# Substitutions in a Helical Minibinder Against an Archaeal OB Domain

The target, an OB domain-containing protein from a Thermoplasmatota archaeon: MSRVKELYQLVSDIYSEDEFEETLEEKRDEFDGYFDDEALAHIIVAEEGRNEEAIDDIKDVEVGEECTVEGEIIDLGTLRTFENEDGEGKVRNVRIDDGTGTIKVVFWNEETEMVKEEFELGTKIRVINGYVQDKGYGKQLTTGRGGEIEVMEEDRRKKD

The starting binder, 76 residues long: PSEEDRAEIRVLEGILRILLKIKRALIRILQRLRGMIRSAEERDPEIEKQFRIVKDEILLVKIVMNLIKRRIRALQ

This is the structural model for those sequences.
């Protein structure tokens, strides 16, 4: 049990061993046993945004896919407000750069508080399971269907 | 790099091109499934199951592609 156990450690703060085994069993059934436990463990870890092998290069993401990307904030857009049938809406965009490309990340409503409270130029974020769309201004990411944002800690040796 | 390394890189790049085509086909299927879920008046568990399966297949293709990209970088 070398590789599956190593992969489990990447999500052991989220899953107990029993929960991870139950999830493996569910995926075995969904795939009719076509994939071994190592492949399934890779999927589980990737779904949680913890599989480094599942992080996409921004240059390669395509409209219609869900992706996990990681980059540094190079632009903070302004907060905009609007009125709709449900009351006041808010939107704020940032742009991230992963060294292969840049992409806009769109934050809606309560998500904009994270931008206000946690983000500055140079902050490294991981967009987990973001949805790639193009609303006429190029590719952008949103988290609205189960994606999430993680603020990454910087390597301490890089801080001055 | 050595001639053996360059030959391996060429093979790996060929495999990446094939995987990219497979990924794109799976993305098209995913978008169709997403549209079916969005237009449904009631939830359909079988369609939602297929959506999860296709998402997982795309994740596996991405993982394999990234492992190959890492191998290519190591040979350069």
């Amino acid at each position: 049990m070398s590789r599956v156990k190593e992969l489990y450690q990447l999500v052991s703060d989220i899953y107990s061993e029993d929960e991870f085994e139950e999830t493996l069993e569910e995926k075995r059934d969904e795939f009719d046993g076509y994939f071994d436990d190592e492949a399934l463990a890779h999927i589980i870890v990737a779904e949680e945004g913890r599989n480094e092998e599942a992080i996409d290069d921004i240059k390669d993401v395509e409209v219609g896919e869900e992706c996990t990307v990681e980059g540094e904030i190079i632009d903070l857009g302004t907060l905009r407000t609007f009125e709709n049938e449900d009351g006041e809406g808010k939107v704020r965009n940032v742009r991230i750069d992963d060294g292969t490309g840049t992409i806009k990340v769109v934050f809606w409503n309560e998500e904009t508080e994270m931008v206000k409270e946690e983000f500055e130029l140079g902050t490294k974020i991981r967009v987990i399971n973001g949805y790639v769309q193009d609303k006429g201004y190029g590719k952008q990411l949103t988290t609205g269907r189960g994606g999430e944002i993680e603020v990454m800690e910087e390597d301490r040796r890089k801080k001055d | 790099p050595s001639e053996e390394d360059r030959a391996e890189i060429r093979v790996l790049e060929g495999i990446l091109r094939i995987l990219l085509k497979i990924k794109r086909a799976l993305i098209r299927i995913l978008q169709r499934l997403r549209g079916m879920i969005r237009s449904a008046e009631e939830r359909d568990p079988e369609i939602e199951k297929q959506f999860r399966i296709v998402k997982d297949e795309i994740l596996l293709v991405k993982i394999v592609m990234n492992l190959i990209k890492r191998r290519i970088r190591a040979l350069q």

The site on the target combined a hydrophobic patch (Phe31, Phe35, Ala39, Ile43, Ala46) with many acidic residues, including Glu30, Glu47, Glu53, Asp56, Glu62, Glu65 and Glu66. The binder's second helix lay across the patch, and its first helix met the stretch from Glu62 to Glu66.

All structures here were predicted, and every change in binding was a computational model's estimate, never a measurement. Each mutant was made from, and compared with, the best design so far, called the parent.

## Mutant 1

With threonine in place of Ile63 and glutamate in place of Arg70, the binder underperformed in silico. Ile63 had packed against the target's His42, Glu53 and Ala54. In a shifted pose, threonine touched the target's His42 and Ala46 and hydrogen-bonded to Asn51, while Glu70 lost arginine's salt bridge to Glu53. Either reduced packing or the charge reversal could have been responsible.

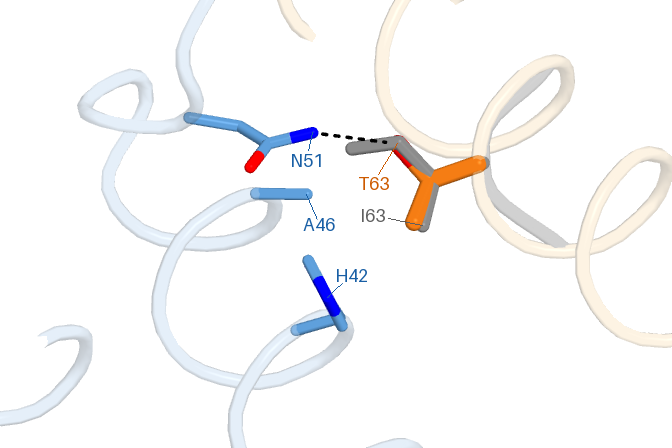
Threonine (orange) in place of Ile63 (gray) near target His42, Ala46 and Asn51 (blue), with the parent laid onto the new pose. Dashes in these pictures mark polar contacts in a single prediction; the text counts only contacts that most of the models share.

## Mutant 2

Lysine in place of Ile53 made no appreciable difference in silico. Both side chains packed on the target's Phe31, so lysine's hydrocarbon stem probably stood in for isoleucine. The parent was retained.

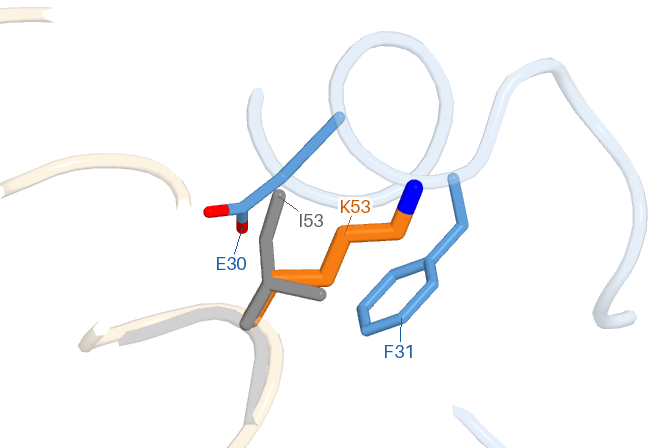
Lysine in place of Ile53, beside target Glu30 and Phe31.

## Mutant 3

Tyrosine in place of Leu59 left computed performance level. The ring kept leucine's contact with the target's Ala46, reached Glu47 and hydrogen-bonded to Asn129. Lost packing by the binder's Arg34, Leu60 and Leu67 may have offset these gains, and the substitution was not kept.

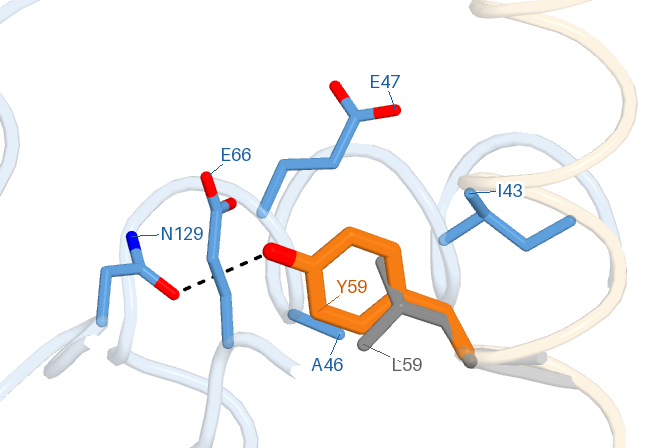
Tyrosine in place of Leu59, near target Ala46, Glu47 and Asn129.

## Mutant 4

A binder with glutamine in place of Arg34 matched the parent in silico. Arginine had formed a salt bridge with the target's Glu66 and packed on Tyr131, whereas glutamine only grazed Arg145. Those arginine contacts apparently contributed little.

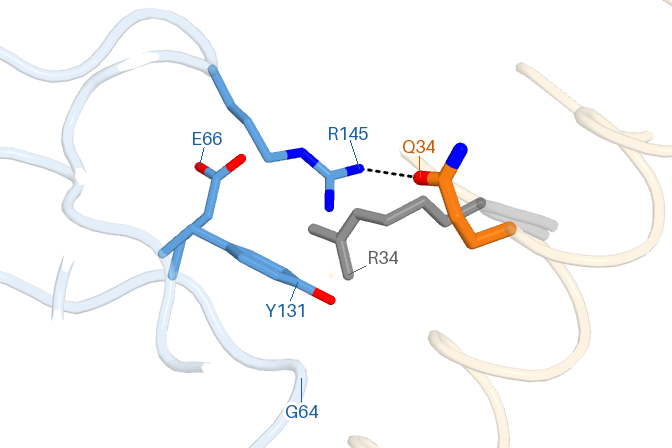
Glutamine in place of Arg34, with target Glu66, Tyr131 and Arg145.

## Mutant 5

Leucine in place of Phe51, together with glutamine in place of Lys69, underperformed in silico. Phe51 had only brushed the target's Glu66, and leucine found no lasting partner. Gln69 traded a salt bridge with the target's Asp60 for a hydrogen bond to its Asp57. Removing a positive charge beside these acids was a plausible cause, though it was not tested alone.

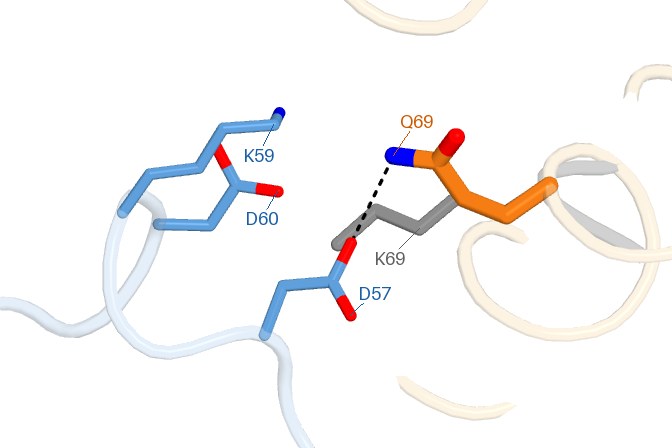
Glutamine in place of Lys69 near target Asp57 and Asp60, with the parent laid onto the new pose.

## Mutant 6

The mutant with proline in place of Ile27 and histidine in place of Leu59 underperformed severely in silico. Ile27 had rested on the target's Gly64 and Glu65, and Leu59 on Ala46, but the mutant could not be placed reliably. Proline disrupts helices and position 59 had accepted tyrosine, so proline was the likelier cause, although histidine could not be excluded.

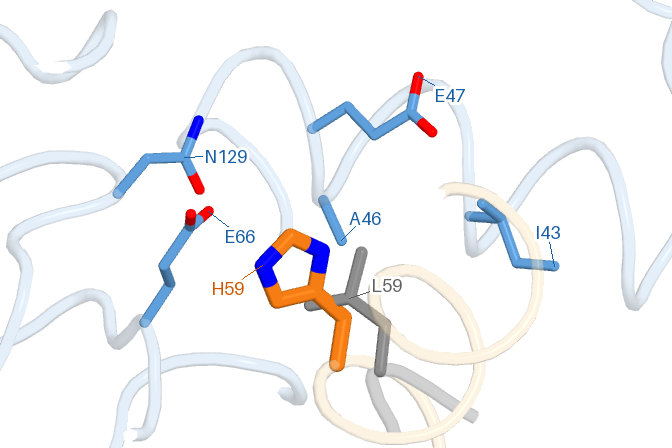
Histidine in place of Leu59 near target Ile43, Ala46 and Glu47, with the mutant laid onto the parent's pose.

## Mutant 7

With glutamate in place of Arg38 and arginine in place of Leu67, the binder outperformed its parent in silico. Arg38 had lacked a stable partner, but glutamate paired with the target's Arg145. Arg67 preserved leucine's packing on the target's Glu53, formed a salt bridge with it and hydrogen-bonded to His42. Both substitutions complemented a nearby charge, and their contributions could not be separated. This mutant became the parent.

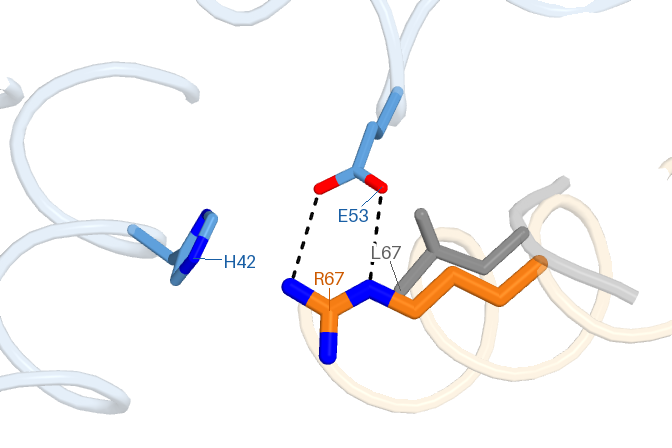
Arginine in place of Leu67, beside target His42 and Glu53.

## Mutant 8

Glutamate in place of Arg34 and serine in place of Phe51 performed on a par with the new parent in silico. Glu34 gave up the salt bridge to the target's Glu66, now a like-charged neighbor, and took over Arg145 from the binder's Glu38. Ser51 lost only a marginal contact. Neither substitution was carried forward.

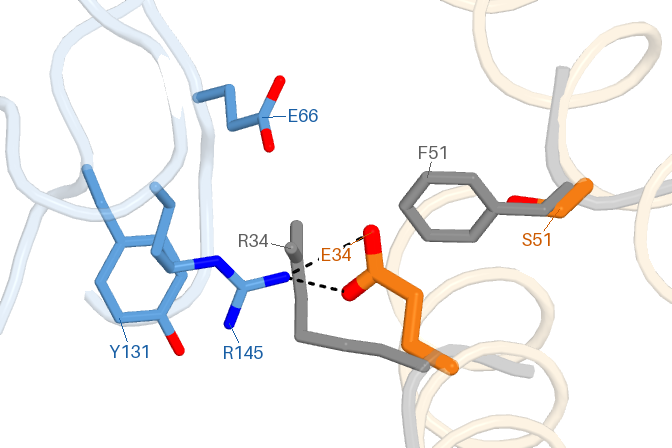
Glutamate in place of Arg34 and serine in place of Phe51, with target Glu66, Tyr131 and Arg145.

## Mutant 9

Tyrosine in place of Lys23 and histidine in place of Lys55 produced a mutant that underperformed by a wide margin in silico. The lysines had formed salt bridges with the target's Glu65 and Glu66, respectively, and neither replacement held a contact. This acidic strand seemed to need positive partners, though the cost of each substitution remained unknown.

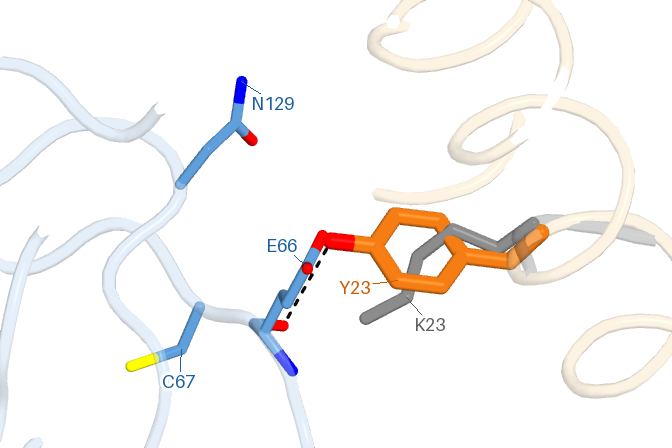
Tyrosine in place of Lys23 near target Glu66, Cys67 and Asn129, with the parent laid onto the new pose.

## Mutant 10

With proline in place of Val64, the binder underperformed heavily in silico. Neither residue made a persistent target contact, yet the binder's Lys49, Arg52 and Glu57 lost contacts with the target's Glu30 and Phe31. Proline cannot donate a backbone hydrogen bond, and it probably distorted the main binding helix.

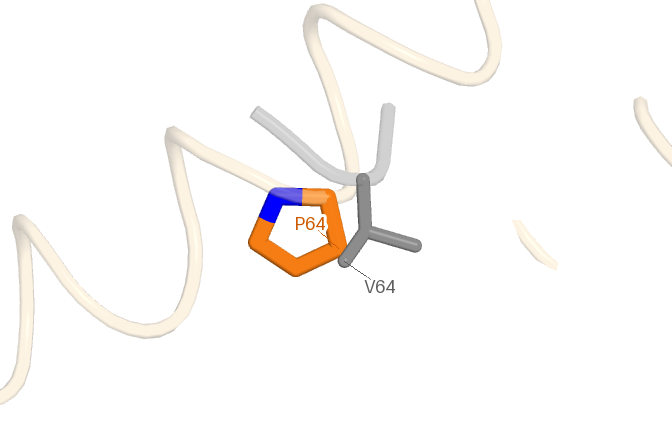
Proline in place of Val64, with no target residue close enough to draw.

## Mutant 11

Glycine in place of Lys21 was neutral in silico. Neither residue engaged the target, and the first helix apparently tolerated the added flexibility. The parent stayed unchanged.

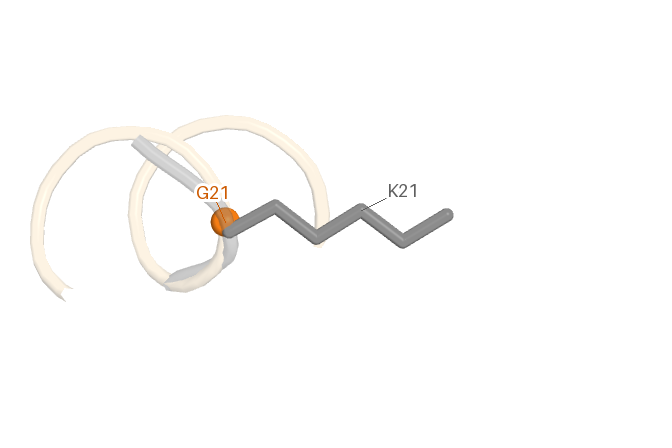
Glycine in place of Lys21, with no target residue nearby.

## Mutant 12

Computed performance held steady with glutamate in place of Phe51 and glutamine in place of Arg70. Glu51 made no lasting contact, and Gln70 only skimmed the target's Glu53, formerly a salt-bridge partner. The binder's Lys55 also lost its bridge to the target's Glu66, while Lys69 gained one to Asp57. Individual ion pairs thus appeared replaceable, but the parent was retained.

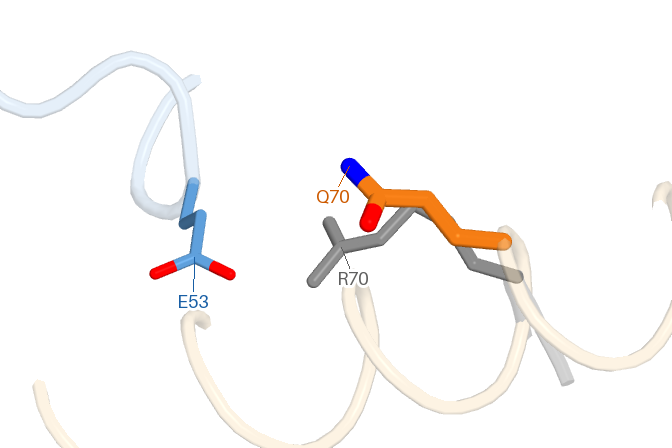
Glutamine in place of Arg70, beside target Glu53.

## Mutant 13

Asparagine in place of Ile63 underperformed drastically in silico. Isoleucine had nestled against the target's His42, Glu53 and Ala54, whereas the mutant had no dependable binding pose. Because this substitution came alone, it singled out position 63, where a polar amide probably could not replace hydrophobic packing.

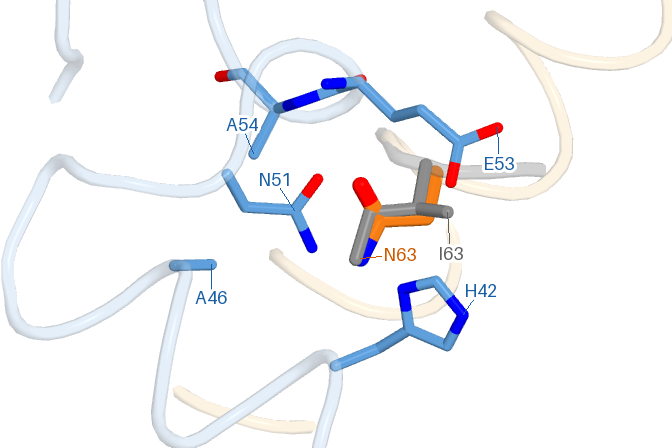
Asparagine in place of Ile63 near target His42, Glu53 and Ala54, with the mutant laid onto the parent's pose.

## Mutant 14

The binder carrying phenylalanine in place of Ile63 and histidine in place of Arg67 underperformed in silico. Phenylalanine still packed on the target's His42 and Glu53 but missed Ala54, and histidine kept none of arginine's contacts. The ring may have fitted poorly, or the loss of Arg67 may have been enough.

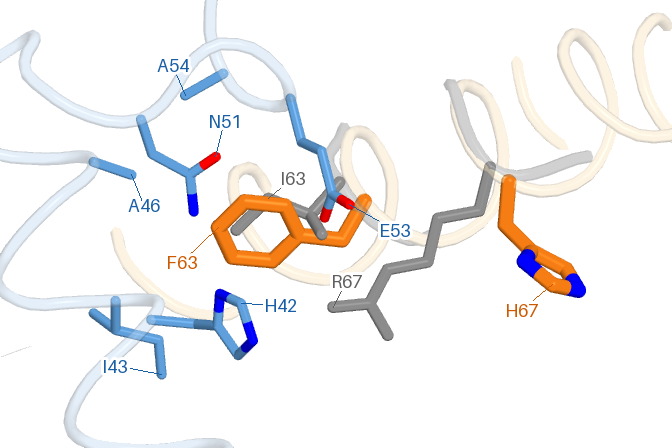
Phenylalanine in place of Ile63 and histidine in place of Arg67, near target His42, Glu53 and Ala54.

## Mutant 15

Lysine in place of Ile53, now in the current parent, again tied in silico. It kept the packing on the target's Glu30 and Phe31 and added a backbone hydrogen bond to Glu30, but the binder's Lys49 and Arg52 lost their contacts with that glutamate. Isoleucine was retained.

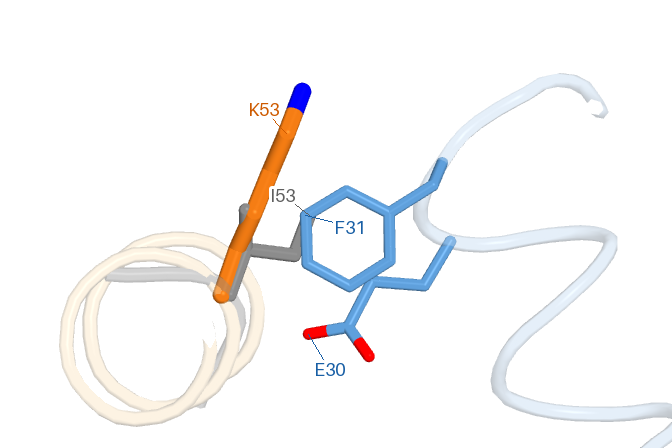
Lysine in place of Ile53, next to target Glu30 and Phe31.

## Mutant 16

Tyrosine in place of the binder's Asp56 outperformed the parent in silico. Aspartate had paired with the target's Lys27, but it sat against Phe31 and Ile43 and close to the like charges of Glu30 and Glu47. Tyrosine packed on the target's Phe31, Phe35, Ile43 and Glu47 and hydrogen-bonded to Glu47. The binder's Lys49 also gained a salt bridge to the target's Asp32.

Better coverage of the hydrophobic patch and relief of repulsion probably outweighed the lost ion pair. This mutant became the parent.

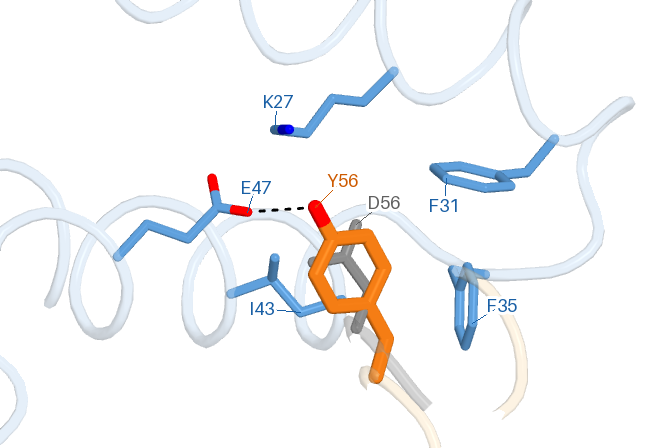
Tyrosine in place of Asp56, among target Lys27, Phe31, Phe35, Ile43 and Glu47.

## Mutant 17

With glutamine in place of Arg24 and isoleucine in place of Asn66, the mutant underperformed in silico. Gln24 reduced a salt bridge with the target's Glu62 to a hydrogen bond. Asn66 had hydrogen-bonded to the target's Asp56 and to the backbone of Glu53 and Ile55, whereas isoleucine merely packed on Glu53 and Ala54. Either loss of polar interactions could have explained the decline.

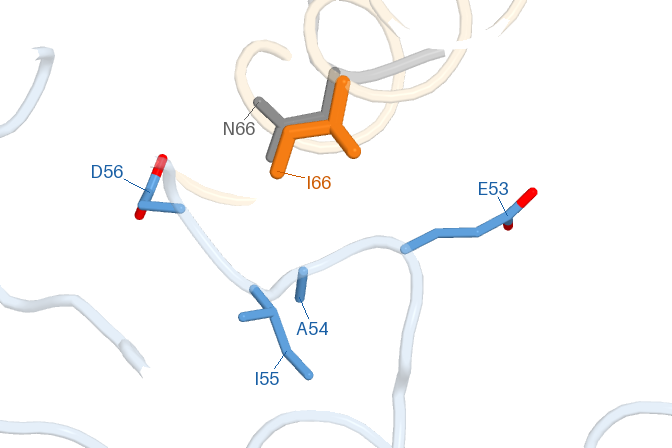
Isoleucine in place of Asn66, beside target Glu53, Ala54, Ile55 and Asp56.

## Mutant 18

Arginine in place of Lys49 and aspartate in place of Glu57 brought no clear change in silico. Arginine reproduced lysine's contacts with the target's Glu30, Phe31 and Asp32. The shorter aspartate kept the hydrogen bond to the target's Tyr34 but no longer reached Phe35. These conservative substitutions were not kept.

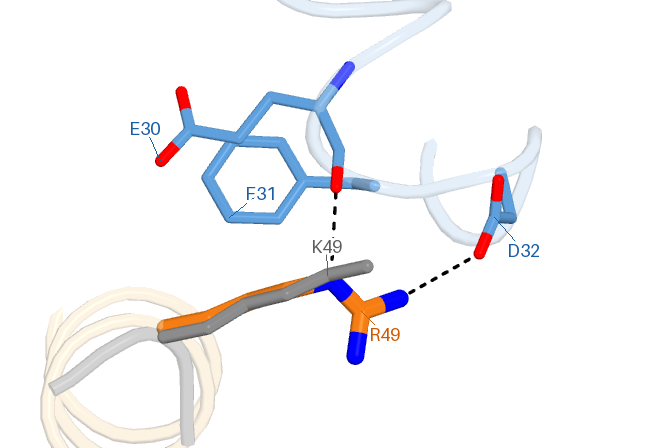
Arginine in place of Lys49, near target Glu30, Phe31 and Asp32.

## Mutant 19

Aspartate in place of Arg34 kept pace with the parent in silico. It exchanged contacts with the target's Glu66 and Tyr131 for a salt bridge to Arg145. With partners of both signs within reach, position 34 apparently accepted either charge.

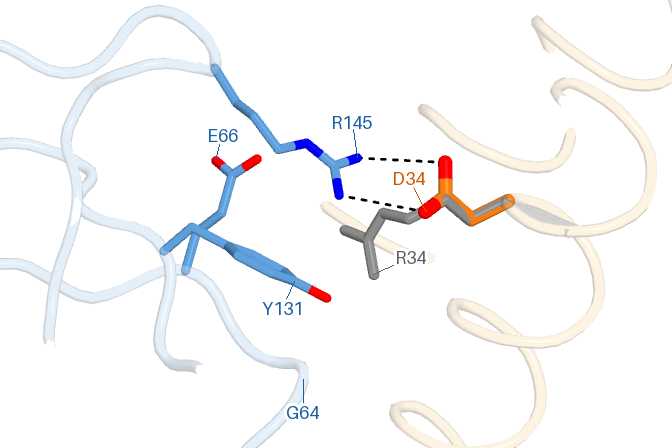
Aspartate in place of Arg34, with target Glu66, Tyr131 and Arg145.

## The final design and what the target favored

Mutant 16 was the best design overall. It carried glutamate in place of Arg38, tyrosine in place of Asp56 and arginine in place of Leu67. It far outperformed the starting binder in silico, and its interface was predicted with confidence.

Final sequence: PSEEDRAEIRVLEGILRILLKIKRALIRILQRLRGMIESAEERDPEIEKQFRIVKYEILLVKIVMNRIKRRIRALQ

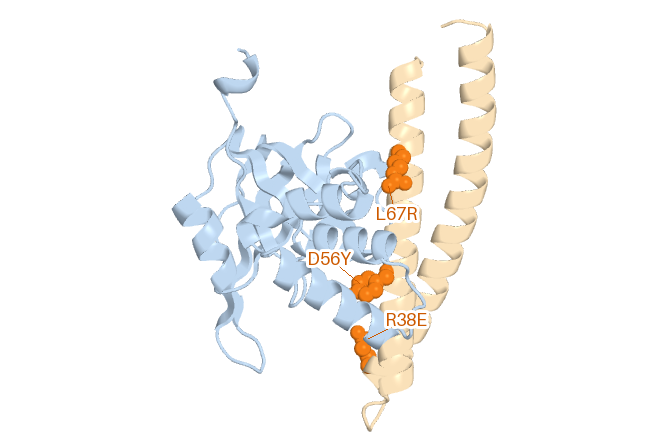
The final complex, with the target in pale blue, the binder in pale orange and the substituted side chains as orange spheres.

The predictions favored a hydrophobic core on the binder's second helix. The clearest evidence was for tyrosine at position 56, covering the target's Phe31, Phe35 and Ile43, and isoleucine at 63, against His42 and Ala54. The binder's Leu59 and Leu60 completed this core.

Around it, the predictions favored positive or hydrogen-bonding side chains facing the target's acids: Lys23, Arg24, Lys55, Asn66, Arg67 and Lys69 of the binder, each tested only in a paired substitution. Glu38 arrived with Arg67, but its salt bridge was not among the final contacts. Binder positions 21, 34, 51 and 53 tolerated change without predicted gain.

The features to avoid, on these predictions, were proline within the helices, a small polar residue at position 63, an acid at 56, and the joint loss of the lysines facing the target's Glu65 and Glu66.